Researcher: How does a small protein hold on to a surface that is part backbone, part grease and part charge? The target is the OTU domain-containing protein from Rhizopus microsporus. Its site offers a strand, Lys130 to Phe138, with Phe127 and Phe132 as greasy footholds. Around them sit basic Arg78, Lys130, Lys133 and Arg172, and acidic Glu80.

Target sequence: MSITYENNEHAGIVSSFCQDFGAGFEKVAKVYSLDADGNCGYRAISMAVYGSQNSWKEVKEQMLKTYQKYKDALYANRVEDNDIFEKSLSCNLSPCPIQYWLNATDCPQIAADAFIRGIAVFSKTSFNGKPFKTSSLFAPLASELTNYTVINILLDHNHFYLIETTRTKTGRP

Starting binder: MDEKDYRKLLEEHLEAAEHNDSVDIEMVPGYRIIADISDMSIEEKRELVTALMEERREYLKRLFR

This is the structural model for those sequences.
């Protein structure tokens, strides 16, 4: 089910991001609800790349091929355990075991390279008991392209959502 | 990264935070973390930058163990 600002609890989360966005953050216009089966990160990428969350297995296949191609180069020191990581990208289970969920620190770079897209992962965390907003930005490294579109992902309570942003024409959000 | 290099990089980020509304920390090539600090006091900015740089240090230790 696709979830929009007007109709669900995610609108509150998205409005909070919009209210607190500074440099590097953009207003969120839409939030897509993805199946919560442990594959939601791959489903988010599938929606952005293929227009449907249902091609998440193809997403994992392309990421696995990209990882294998560059594991001794671009990724040589990026993952803790190469065998476990390859198993995670090879897993086609639904629900997906938690150890094979998309890792928000390791997987986005590979997805960026596999699809030649930027990946932005937005999250709300806390510091000294106060909430604050962060984004993690991953640029494709396997391509010489400097003009790529960005897949925007919200991470909230261990669940990934695909989001669409409202871009402003000025440089600072 | 040895302790001297870490402290130099930390001081660079601390100084930058005093003059900016955001922190922009490159974890590794191609991967950056950005945090909005526009509503923080100078002391809060320094505390957050220090915490993020320690998180960066721990992330790098995980990658290279």
């Amino acid at each position: 089910m696709s979830i929009t600002y007007e109709n669900n609890e995610h609108a509150g989360i998205v409005s909070s991001f919009c209210q607190d966005f500074g440099a590097g953050f953009e207003k969120v216009a839409k939030v897509y609800s993805l199946d919560a089966d442990g594959n939601c990160g791959y489903r988010a990428i599938s929606m952005a790349v293929y227009g449907s969350q249902n091609s998440w297995k193809e997403v994992k296949e392309q990421m696995l091929k990209t990882y294998q191609k560059y594991k001794d180069a671009l990724y040589a020191n990026r993952v803790e355990d190469n065998d476990i990581f390859e198993k995670s990208l090879s897993c086609n289970l639904s629900p997906c075991p938690i150890q094979y969920w998309l890792n928000a620190t390791d997987c986005p770079q590979i997805a960026a390279d596999a699809f030649i897209r930027g990946i932005a992962v937005f999250s709300k965390t806390s510091f000294n008991g106060k909430p604050f907003k962060t984004s993690s930005l991953f640029a494709p490294l396997a391509s010489e392209l400097t003009n790529y579109t960005v897949i925007n992902i919200l991470l909230d309570h261990n669940h990934f959502y695909l989001i669409e942003t409202t871009r402003t024409k000025t440089g600072r959000p | 990264m040895d302790e001297k290099d870490y402290r130099k990089l930390l001081e660079e980020h601390l100084e930058a935070a005093e003059h900016n509304d955001s922190v922009d920390i490159e974890m590794v090539p191609g991967y950056r973390i950005i945090a909005d600090i526009s509503d923080m006091s100078i002391e809060e900015k320094r505390e957050l930058v220090t915490a993020l740089m320690e998180e960066r240090r721990e992330y790098l230790k995980r990658l290279f163990r």

Modeller: The binder's second strand, around Tyr31 to Asp36, lies along that target strand, and its long second helix covers the phenylalanines. Structures and binding outcomes alike are model outputs here; nothing has been measured. The starting binder is the first reference, and a candidate replaces it only if predicted to bind more strongly.

Researcher: Take I33M on the binder's second strand with R62Q near the end of its second helix. Which is predicted to bind more strongly, this candidate or the reference?

Modeller: The reference, by a plain margin in the predictions. Arg62 forms salt bridges with target Glu80 and Asp106; Gln62 only grazes Asn77. Residue 33 makes only slight contact with the target strand either way, while nearby Ile34 loses its packing on Leu137. Losing the positive charge at 62 is a likely cause, but the edits come together. The starting binder remains the reference.

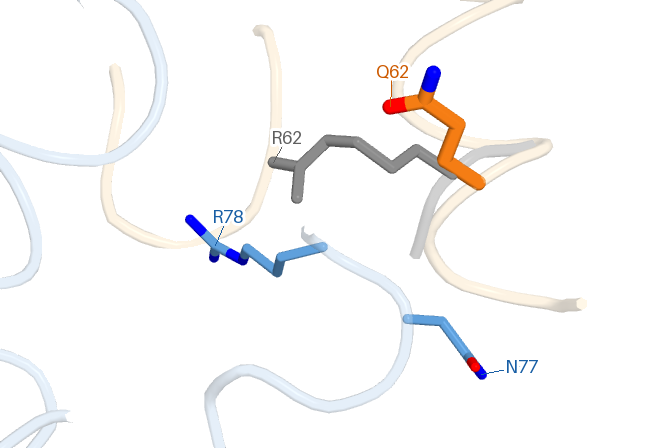
Close-up of R62Q, with the old side chain in gray, the new one in orange, and target residues Asn77 and Arg78 in blue. Throughout, dashed lines are the polar contacts of just the one model drawn; the text follows the consensus of the predictions, so the two can differ.

Researcher: If I introduce R32M on the second strand and L48F on the second helix, does predicted binding go down?

Modeller: No, it is expected to hold steady. Residue 32 keeps its backbone-to-backbone hydrogen bond with target Leu137, which doesn't depend on the side chain. Phe48 still packs against Phe127 and Phe132, as Leu48 does. One greasy side chain seems able to stand in for another there. The reference is unchanged.

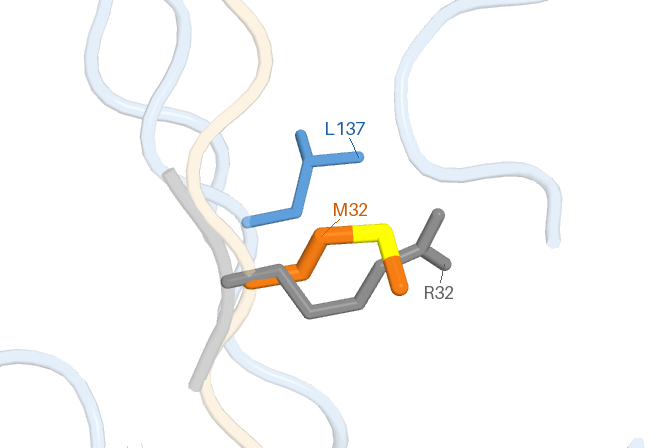
Close-up of R32M beside target residue Leu137.

Researcher: Next, G30P in the loop leading into the second strand, plus I34T within that strand. Is this pair predicted to be an upgrade or a downgrade?

Modeller: A large downgrade, as modelled. In the reference, Gly30 pairs backbone to backbone with target Ala139, while Ile34 does the same with Ser135 and also packs on Leu137. With both edits, the model no longer settles on a trustworthy binding arrangement, so there are no new contacts to read. Proline lacks the backbone N-H that glycine has, which may matter, but I34T could contribute too. The reference stays.

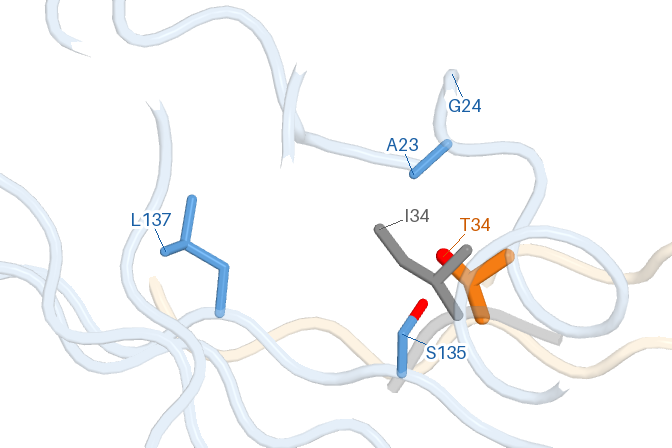
Close-up of I34T, with target residues Ala23, Gly24, Ser135 and Leu137.

Researcher: Consider G30V in that same loop, with R65T at the binder's last residue. How does this candidate rank against the reference?

Modeller: Far below it, according to the predictions. Gly30's backbone pairing with Ala139 is again the contact at stake, and again no reliable docked arrangement emerges. Arg65 has no steady target contact to lose, so suspicion falls on position 30, though this pair can't prove it. Valine and proline both add bulk where glycine has no side chain. The reference carries on.

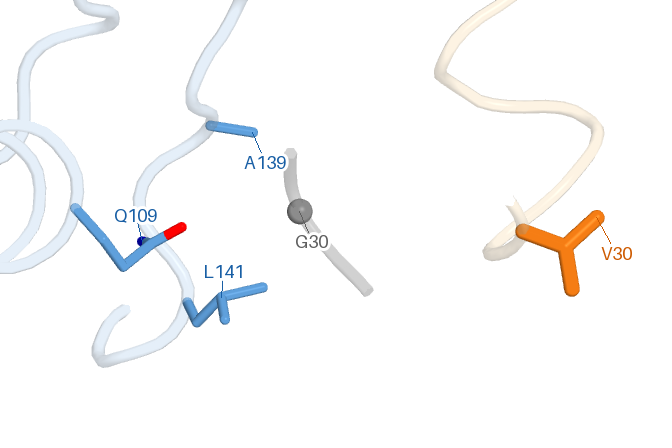
Close-up of G30V, with target residues Gln109, Ala139 and Leu141.

Researcher: What about I34K on the second strand and L48W on the second helix: does predicted binding drop?

Modeller: No, the computed outcome is about level. Lys34 keeps the backbone pairing with Ser135 but gives up Ile34's packing on Leu137. Trp48 still covers Phe127 and Phe132. Elsewhere, Met40 and Glu44 now pack on Phe127 while Ala51 no longer does, and Pro29's backbone gains a hydrogen bond to Arg78. Gains and losses may offset each other; the pair doesn't show which edit does what. The reference holds.

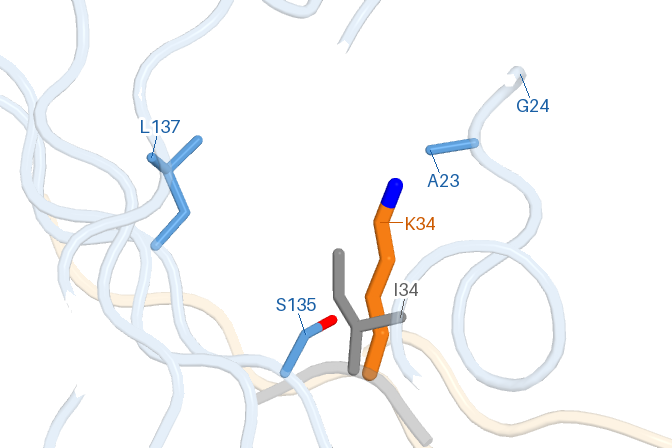
Close-up of I34K, with target residues Ala23, Gly24, Ser135 and Leu137.

Researcher: Then E44L, early in the second helix, together with R62A near its end. Upgrade or downgrade?

Modeller: A downgrade, the model predicts. Glu44 loses its salt bridge with target Lys130; Leu44 packs on Lys130 and Phe127 instead. Arg62's salt bridges with Glu80 and Asp106 also go, leaving Ala62 to brush Asn77. Tyr31 and Tyr59 pick up contacts with Thr105, apparently without making up the difference. Lost charge pairing is the likely reason, though the two sites can't be separated. The reference stays put.

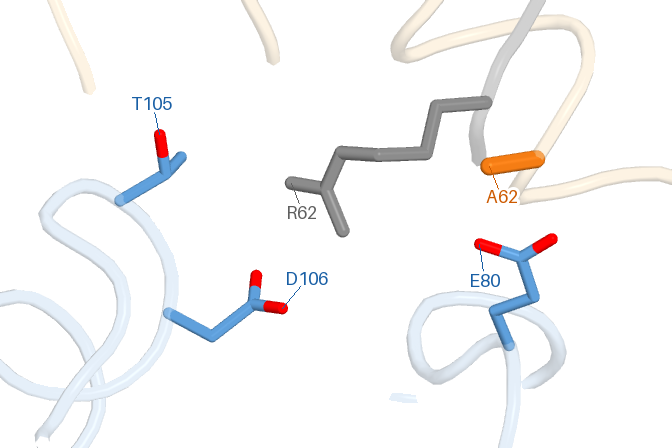
Close-up of R62A, with target residues Glu80, Thr105 and Asp106.

Researcher: Now P29L in the loop and Y31M at the start of the second strand. Which is predicted to bind better, the candidate or the reference?

Modeller: The reference, by a wide predicted margin. Tyr31 packs on target Ser136 and Phe138, while Pro29 lightly touches Arg78, Gln109 and Leu141. Once both change, the model finds no dependable arrangement. Methionine has no aromatic ring to offer Phe138, a possible reason, but P29L may be just as responsible. The reference is retained.

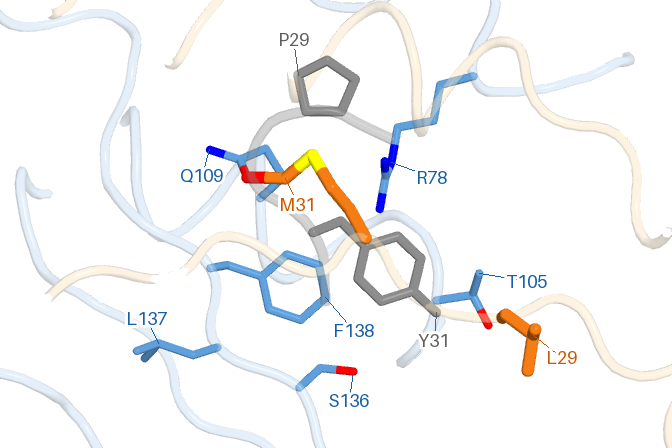
Close-up of Y31M and P29L, with target residues Arg78, Thr105, Gln109, Ser136, Leu137 and Phe138.

Researcher: If R62K goes in near the end of the second helix and R65Q at the last residue, does predicted binding fall?

Modeller: No, it is predicted to rise, and plainly. Lys62 keeps the salt bridge with target Glu80, though not the one with Asp106. Gln65 lightly touches Asn77, where Arg65 has no steady contact. Pro29's backbone gains a hydrogen bond to Arg78, while Ile34 loses its packing on Leu137. Keeping a positive charge opposite Glu80 fits the result, but doesn't explain why lysine would beat arginine. This candidate, with both edits, becomes the reference.

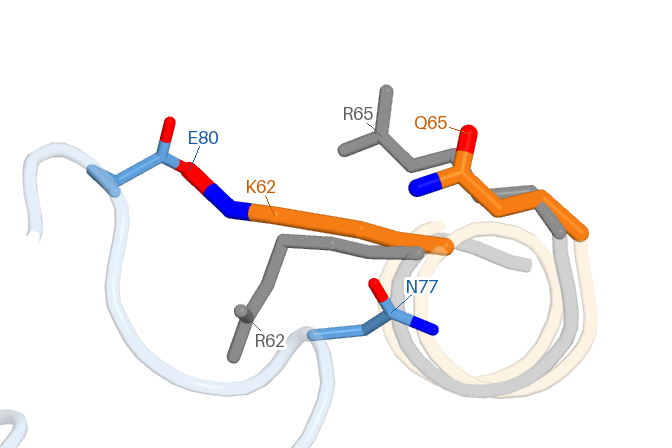
Close-up of R62K and R65Q, with target residues Asn77 and Glu80.

Researcher: On that new reference, try I33E alone, on the second strand. An upgrade or a downgrade?

Modeller: A severe downgrade in the predictions. Ile33 only skims target Ser135 and Ser136, and with Glu33 no credible arrangement is left. Such slight contacts don't account for so large a fall. One inference is that a charge is poorly tolerated where a greasy side chain sits. The reference keeps Ile33.

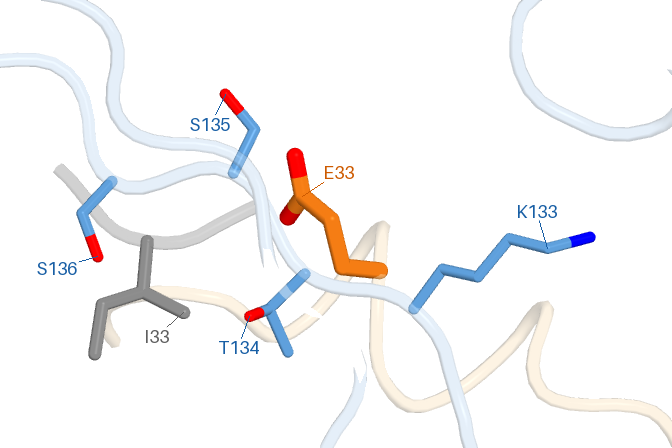
Close-up of I33E, with target residues Lys133, Thr134, Ser135 and Ser136.

Researcher: P29H in the loop and Y31F on the second strand: how does that pair rank against the reference?

Modeller: Much lower, by the model's estimate. Pro29's backbone hydrogen bond to Arg78 and Tyr31's packing on Ser136 and Phe138 can no longer be placed with confidence. Phe31 keeps an aromatic ring and loses only the hydroxyl, so losing the ring can't be the cause here. P29H may be to blame; the contacts don't settle it. The reference doesn't change.

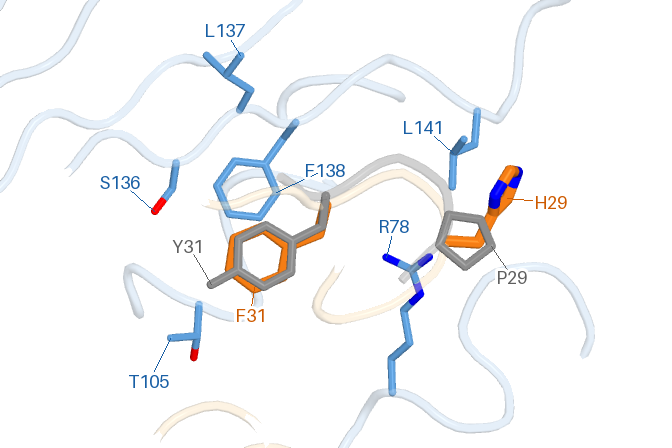
Close-up of Y31F and P29H, with target residues Arg78, Thr105, Ser136, Leu137, Phe138 and Leu141.

Researcher: With R32K by itself on the second strand, does predicted binding go down?

Modeller: No, it is modelled as equivalent. Lys32 keeps the backbone pairing with Leu137 and also packs on that residue. Asp36 gains a salt bridge with Lys133. Arg32 sits near target Arg172, a like charge, but lysine is positive too, so the swap doesn't remove that mismatch. The reference stands.

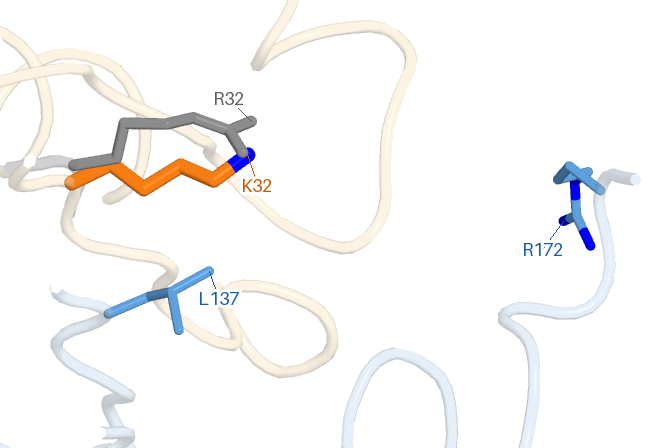
Close-up of R32K, with target residues Leu137 and Arg172.

Researcher: Next is M40F alone, in the loop between the second strand and second helix. Is it an upgrade or a downgrade?

Modeller: An upgrade, the predictions say, and a plain one. Met40 packs on target Phe132; Phe40 packs on both Phe132 and Lys130. An aromatic ring suits a greasy neighbor and can also lie against a lysine side chain, which probably helps. With no other edit present, the predicted gain belongs to this one. The reference now carries Phe40.

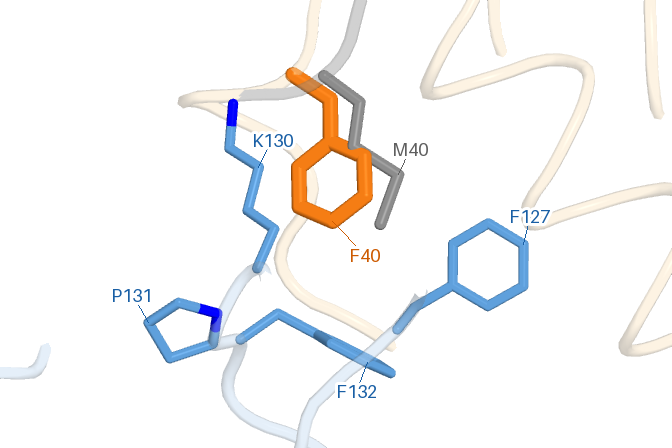
Close-up of M40F, with target residues Phe127, Lys130, Pro131 and Phe132.

Researcher: How does a candidate with R32W and D36F, both on the second strand, rank against that reference?

Modeller: The two look equivalent in the predictions. Both positions keep their backbone pairing, with Leu137 and Lys133. Trp32 adds packing on Leu137 and Arg172. Phe36 trades Asp36's packing on Phe25 for contact with Phe21, Lys133, Thr134 and Ser135. Ile34, Ile37 and Tyr59 gain contacts as well. The contacts don't explain why so much added touch brings no expected benefit. The reference remains.

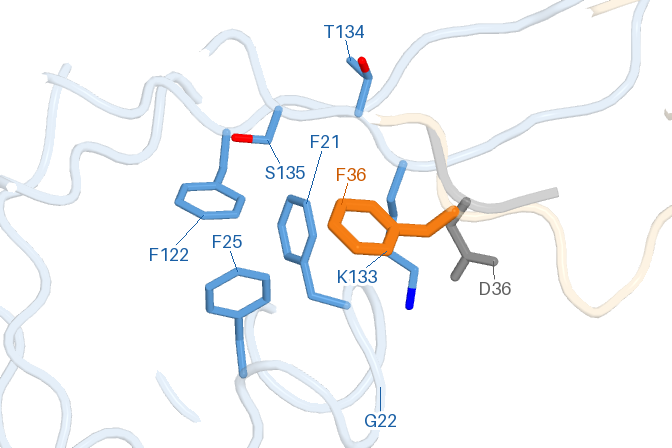
Close-up of D36F, with target residues Phe21, Gly22, Phe25, Phe122, Lys133, Thr134 and Ser135.

Researcher: If I introduce D24E alone, on the first strand, does predicted binding decrease?

Modeller: No, a plain increase is predicted. Asp24 has no steady target contact, whereas Glu24 forms a salt bridge with target Arg172. Glutamate carries the same charge on a longer side chain, which may let it reach. Ile34 also packs on Pro173, and Asp36 on Lys133. Glu24 joins the reference.

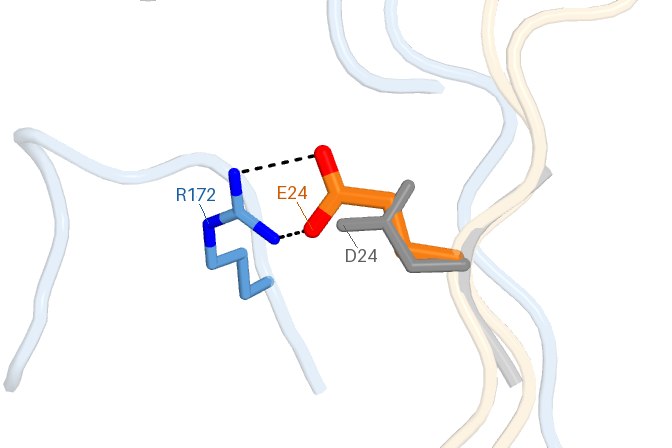
Close-up of D24E beside target residue Arg172.

Researcher: Now V28M, near the end of the first strand, and Y59R on the second helix. Upgrade or downgrade?

Modeller: A plain upgrade, by prediction. Val28 merely grazes target Arg78, while the longer Met28 packs on it. Residue 59 touches Thr105 only lightly before and after, and Ile34 loses its packing on Leu137. The firmer contact at 28 is the likelier source, but Y59R isn't ruled out. Both edits enter the reference.

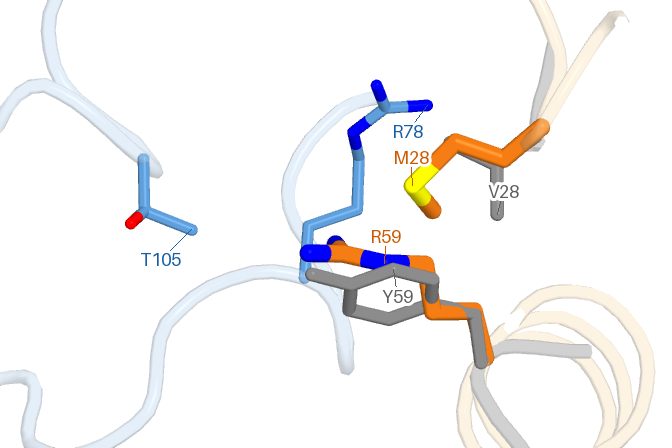
Close-up of V28M and Y59R, with target residues Arg78 and Thr105.

Researcher: And E24D, which puts the shorter acid back on the first strand: which is predicted to bind more strongly?

Modeller: Neither; the model rates them about equal. Asp24 loses the salt bridge with Arg172, and Ile34 loses its packing on that residue. Gln65 gains a hydrogen bond to Asn77, which may compensate. So the value of Glu24's salt bridge seems to depend on the rest of the binder. The reference keeps Glu24.

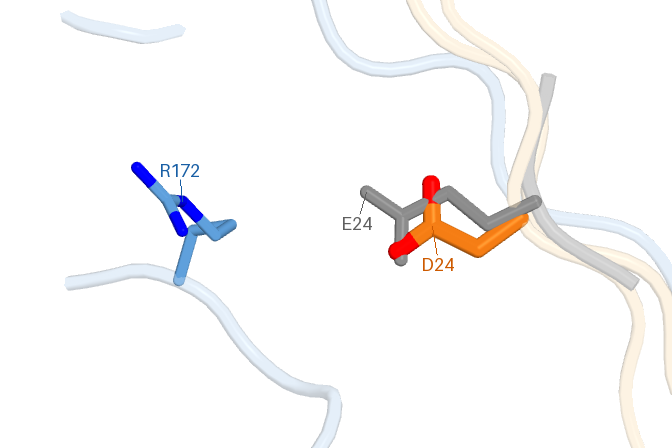
Close-up of E24D beside target residue Arg172.

Researcher: Which design is the overall best, then?

Modeller: That last reference, predicted to bind far more strongly than the starting binder. It carries D24E, V28M, M40F, Y59R, R62K and R65Q.

Final binder: MDEKDYRKLLEEHLEAAEHNDSVEIEMMPGYRIIADISDFSIEEKRELVTALMEERRERLKKLFQ

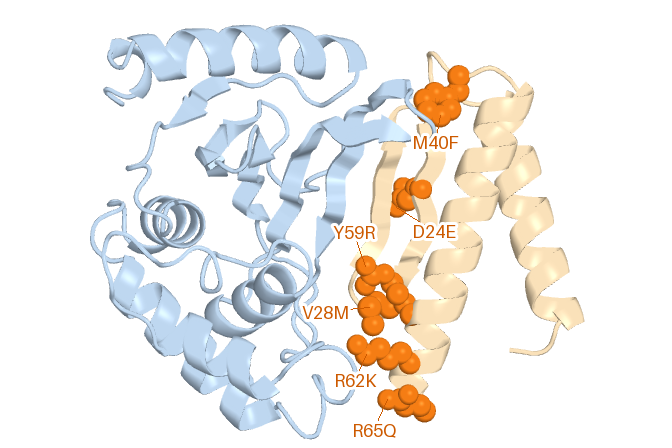
The whole final complex, target in pale blue and binder in pale orange, with side chains that differ from the start as orange spheres.

Researcher: What does this target want from a binder?

Modeller: First, a strand to pair with its own. The predictions favor keeping the backbone bonds from binder residues 30, 32, 34 and 36. Glycine looks safest at 30, since both replacements fail, though each comes with a second edit. Position 32 tolerates varied side chains; 34 and 36 show some tolerance in paired edits. Keep Tyr31 and Pro29 together until they are tested separately, and avoid a charge at 33.

Second, grease over the phenylalanines. Position 48 accepts leucine, phenylalanine or tryptophan, and an aromatic at 40 has the clearest support, as a lone edit. A longer greasy side chain at 28 probably helps against Arg78.

Third, matched charge. The predictions favor a positive side chain at 62, facing Glu80, and neutral replacements there fare worse. An acid at 44 suits Lys130, though its one replacement is tested alongside a change at 62. An acid at 24 can reach Arg172, but whether glutamate truly beats aspartate remains open.